# Fitting a minibinder to an acidic helical surface

How do you grip a surface where carboxylates sit right beside greasy side chains? Charged groups give up water reluctantly, while hydrocarbon is best buried. That was the problem posed by this largely helical site on a YCII-related domain-containing protein from Actinomycetota.

The target: MLSQSGPEWRPRKPLEEQTGWDEHAVFMDGLVEEGFILLGGPIPGRRVVHVVHAGSEEDVRATFARDPWSGTHLVVESIDPWTIRLDALGVLEARQRG

The starting binder, 87 residues long: MLSDREFYEEVLRAARERVRGASDEERAVAYRAVGVLLRLARRRREKGSPLTPEDLVAFLKSLDDPEDRAALRYGMRNFREFIRELR

Binder helix 3 lay across the target's V26, F27 and G30, while arginines on helices 4 and 5 met the target's D22, D29 and E33. Every structure and binding effect I describe came from computational prediction, not measurement. Each step made replacements in the binder and was compared with the best design so far.

## R77E + R80K + R87G

The binder with R77E + R80K + R87G was predicted to bind far less avidly, with no reliable placement. R77 had grazed target D29, R80 had paired with D29 and E33, and R87 had touched E33 and E34. Stripping positive charge from this acidic stretch plausibly hurt.

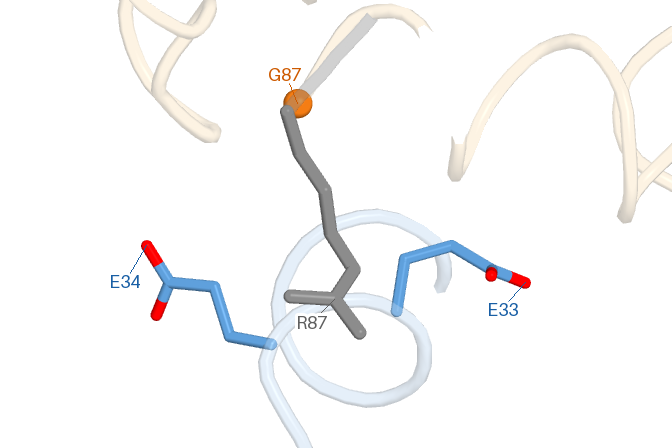
R87G overlaid on the earlier pose near target E33 and E34, with the old side chain gray, the new residue orange and the target blue. Each close-up shows one of several predicted models, with close polar atoms joined by dashes; some don't hold up in repeat predictions, and the text doesn't count them.

## L60V

My read on L60V: probably no real difference in predicted affinity. Valine kept leucine's contacts with target D22, E23 and V26, while binder L56 reached V26 and R69 paired with D22. The smaller side chain apparently sufficed, but the starting design stayed.

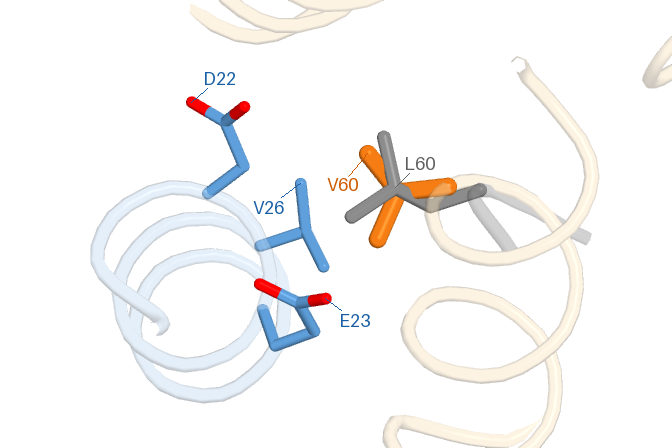
L60V beside target D22, E23 and V26.

## L56F + R73Y + I83H

With L56F + R73Y + I83H in place, predicted binding fell sharply and the pose became uncertain. L56 had only brushed target V26 and G30, and I83 had brushed E33. R73 had rested against W21 and formed a salt bridge with D22, which tyrosine cannot do, making that replacement my suspect.

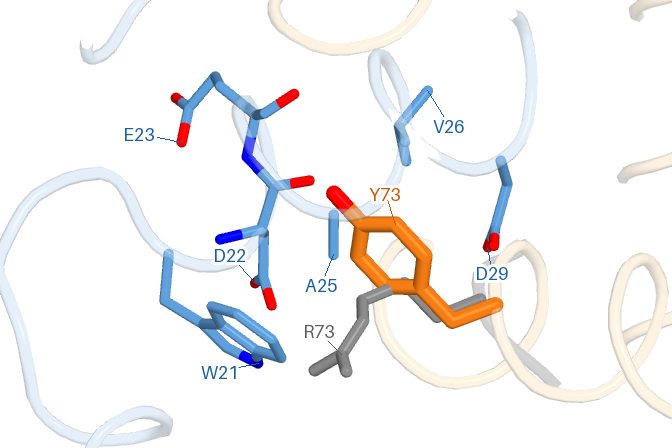
R73Y overlaid on the earlier pose near target W21, D22 and V26.

## L60A

L60A made the modelled hold looser. Alanine still touched target V26 but lost D22 and E23, and binder R80 let go of D29. New contacts from binder R69 and L72 did not compensate. A methyl group was probably too little to fill this space.

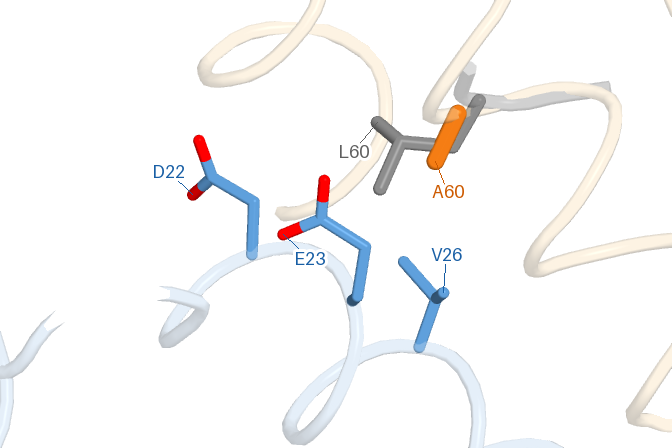
L60A beside target D22, E23 and V26.

## L56Y + R73K + R80E

For L56Y + R73K + R80E, the predicted call was much reduced binding, without a credible complex. Tyrosine added bulk near target V26, and lysine changed D22's partner. Glutamate put negative charge where R80 had bridged to D29 and E33, a likely repulsion, though untested alone.

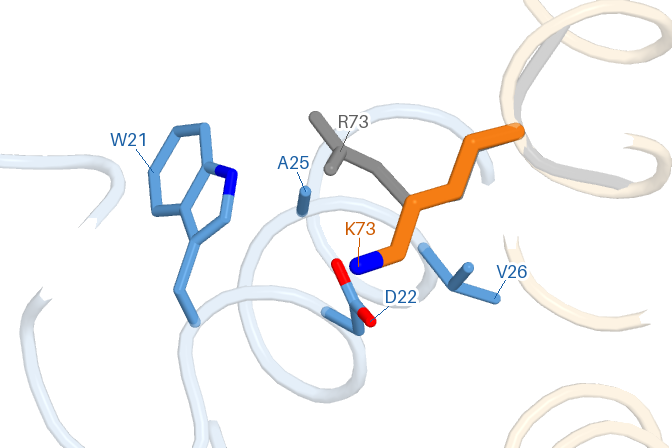
R73K overlaid on the earlier pose near target W21 and D22.

## P53K + E54Q + M76W

The computed verdict on P53K + E54Q + M76W was a large loss, with no settled pose. P53 had nestled against target F27, G30 and E34, and M76 against V26 and D29. Both replacements were bulkier, while glutamine removed the charge that paired with target R66. Any could have mattered.

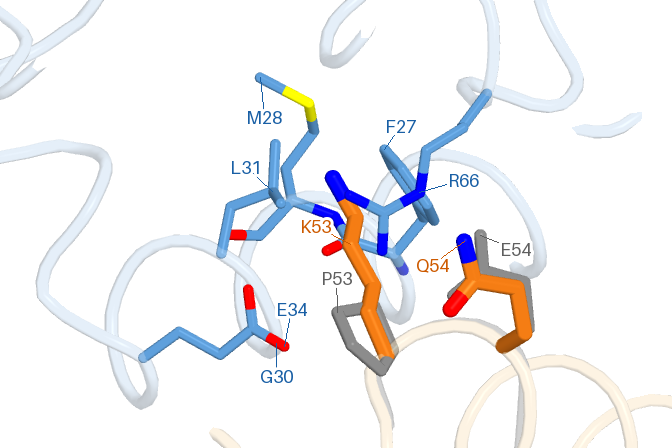
P53K + E54Q overlaid on the earlier pose near target F27, G30, E34 and R66.

## L56R + L60K + K61E

The binder with L56R + L60K + K61E was expected to bind much less avidly, and could not be placed with confidence. Charges replaced both leucines near target V26, and glutamate replaced the lysine resting on target E23. Buried charge and repulsion were both reasonable explanations.

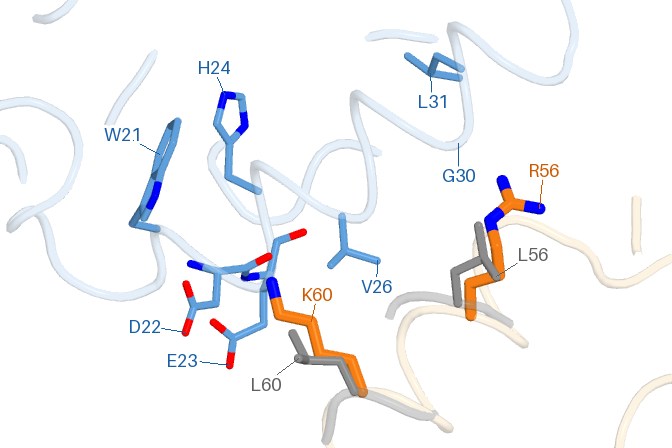
L56R + L60K overlaid on the earlier pose near target E23, V26 and G30.

## L60I + K61H + M76R

My read on L60I + K61H + M76R: probably a loss in predicted affinity, with the geometry left unclear. Isoleucine kept position 60 hydrophobic, so I suspected the others more. Histidine weakened the positive charge beside target E23, and arginine brought charge where methionine had covered V26.

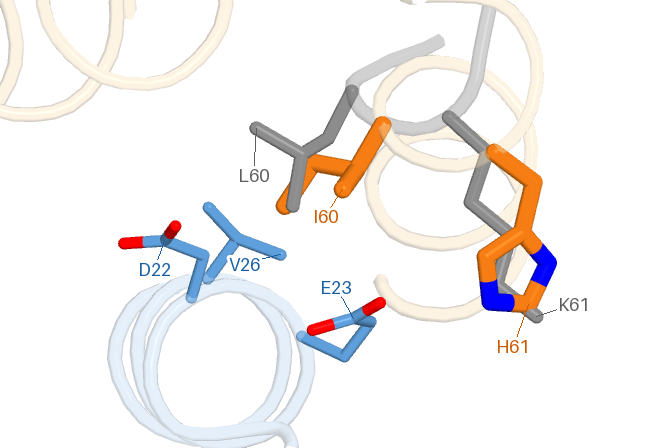
L60I + K61H beside target D22, E23 and V26.

## L60F + R80H + R87K

With L60F + R80H + R87K in place, predicted binding stayed about level. Phenylalanine kept the contacts with target D22, E23 and V26. H80 traded arginine's salt bridges for a hydrogen bond to E33, and K87 still touched E33 and E34. Elsewhere, binder V57 gained packing and R73 lost some. The combination was tolerated but not kept.

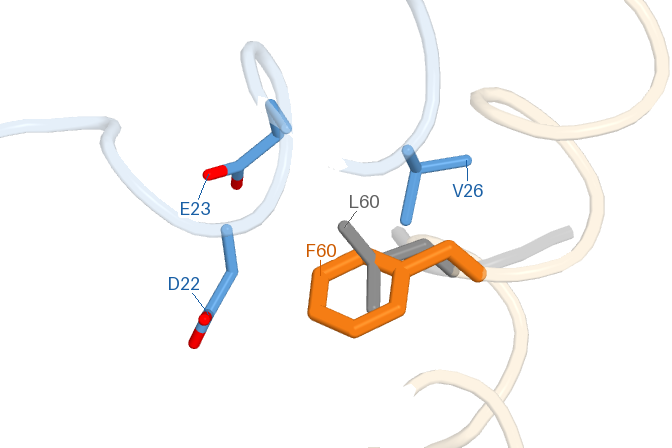
L60F beside target D22, E23 and V26.

## R73L

R73L loosened the computed hold. Leucine still lay against target D22, but the salt bridge and the contact with W21 were gone. Arginine had apparently supplied both reach and charge.

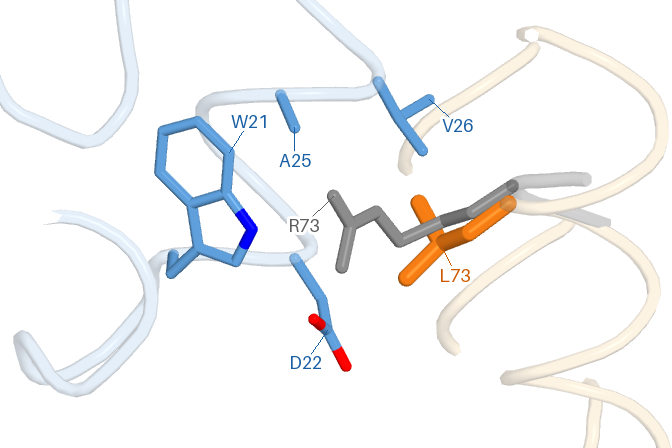
R73L beside target W21 and D22.

## V57R

The predicted call on V57R was greatly reduced binding, and no dependable pose emerged. Valine had fitted against target E23 and F27. Despite that nearby acid, a long, charged side chain probably could not fit the same space.

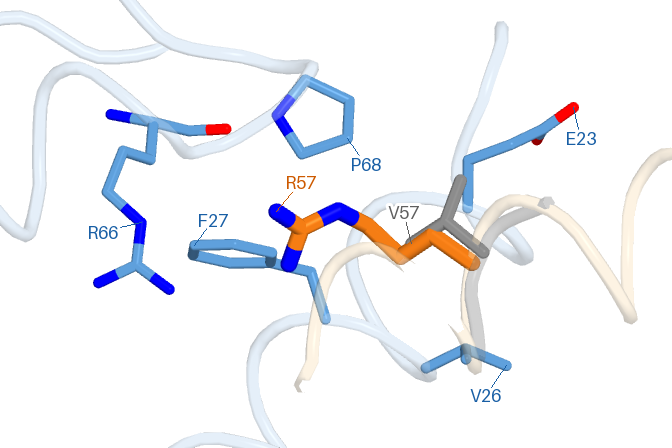
V57R overlaid on the earlier pose near target E23, F27 and R66.

## P53E + E54Y + R84K

The modelled verdict on P53E + E54Y + R84K was a heavy loss, leaving the arrangement unresolved. An acid replaced the proline beside target F27 and E34, tyrosine could not form the salt bridge with R66, and lysine changed a partner of E33. I could not separate their effects.

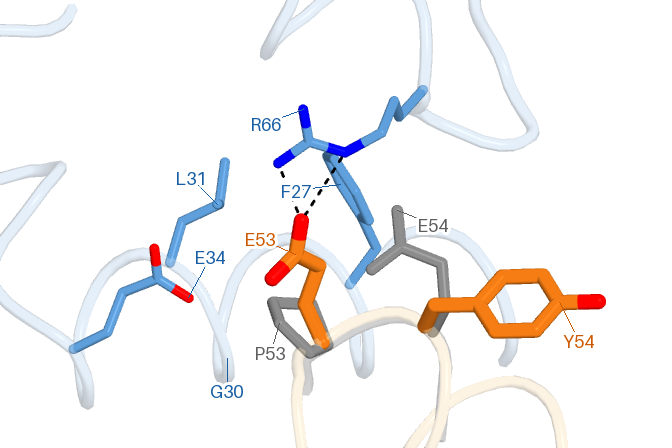
P53E + E54Y beside target F27, G30, E34 and R66.

## R73Y

The binder with R73Y alone was predicted to bind far less avidly, again without a trustworthy pose. Like leucine, tyrosine lacked a charge for target D22, and its rigid ring may also have fitted poorly beside W21. This replacement could by itself account for the fall with L56F + R73Y + I83H.

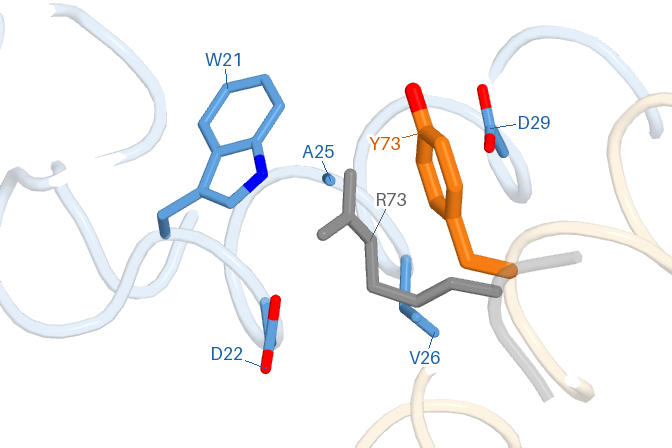
R73Y beside target W21, D22 and A25.

## P53E + E54R + M76R

My read on P53E + E54R + M76R: probably a large loss in predicted affinity, with no convincing docking. Two nonpolar residues that had covered target F27 and V26 became charged. Position 54, which had paired with target R66, now shared its charge and may have repelled it.

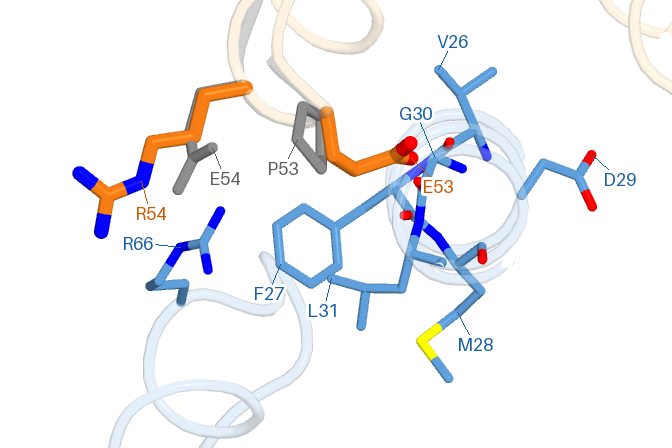
P53E + E54R overlaid on the earlier pose near target F27, G30 and R66.

## L56F + L60V + L72F

With L56F + L60V + L72F in place, predicted binding rose greatly, and this became the best design so far. F56 sat against target V26 and G30, which leucine had only skimmed. F72 reached V26, where L72 had made no steady contact. V60 kept its contacts, and binder R69 and R77 settled against D22 and D29.

Since L60V alone had been neutral, I inferred that one or both rings helped by burying V26, perhaps using room left by the smaller valine.

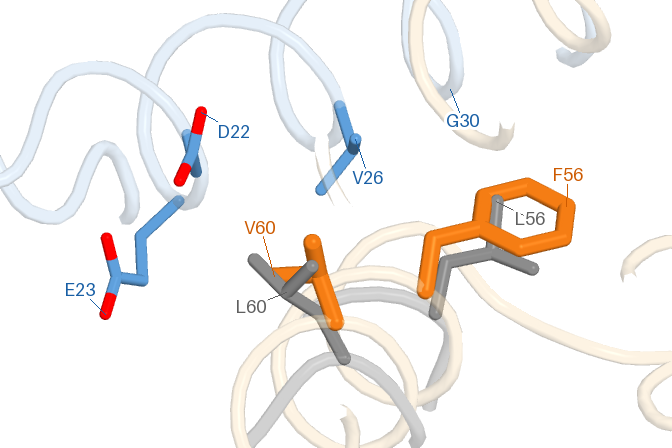
L56F + L60V beside target D22, E23, V26 and G30.

## F79L

On that new background, F79L left the modelled hold essentially neither tighter nor looser. Neither residue touched the target steadily from this loop position, so F79 stayed.

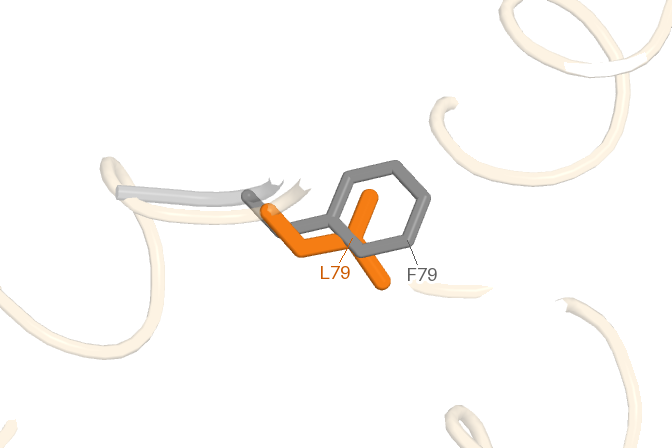
F79L, with no target residue close enough to be drawn.

## R87T

The predicted call on R87T was enhanced binding, and it was kept. The terminal arginine had rested on target E33 and E34, forming a salt bridge with E34, whereas threonine merely grazed E33. The contacts did not explain this gain.

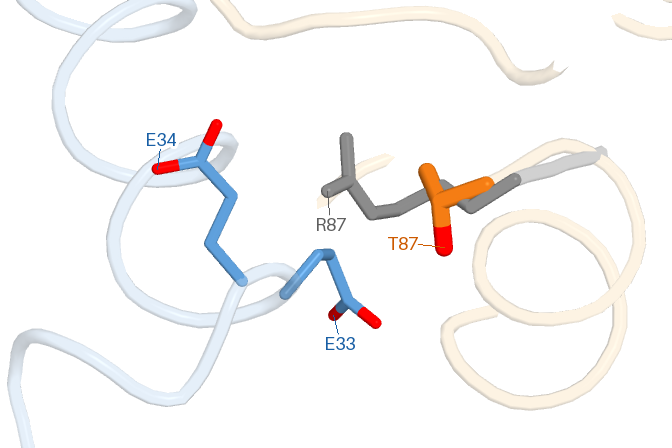
R87T beside target E33 and E34.

## L56F + L60V + L72F + R87T

The best design overall carried these four replacements. It was predicted to bind far better than the start, with a confidently modelled interface.

Its sequence: MLSDREFYEEVLRAARERVRGASDEERAVAYRAVGVLLRLARRRREKGSPLTPEDFVAFVKSLDDPEDRAAFRYGMRNFREFIRELT

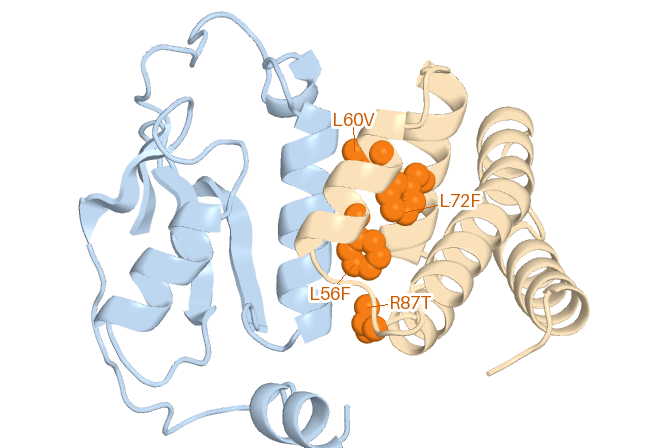
The final complex, target pale blue and binder pale orange, with side chains that differ from the start as orange spheres.

So what did this target want? The predictions favored a hydrophobic center around its V26, F27 and G30, covered by binder F56 and F72 alongside compact P53 and V57. Position 60 needed a nonpolar side chain larger than alanine, and valine was enough.

Around that center, they favored complementary charge. Binder R73, against target W21 and D22, had the clearest support from single replacements. R69 also paired with target D22, R77 with D29, R80 with E33, and E54 with R66, though none was tested alone. Not every salt bridge earned its place: position 87 did better as threonine.

The predictions argued against arginine at 57, alanine at 60, and leucine or tyrosine at 73. Less certainly, because those replacements came in groups, they discouraged charges at 53, 56, 60 or 76, removing the acid at 54, and placing acids opposite the target's own.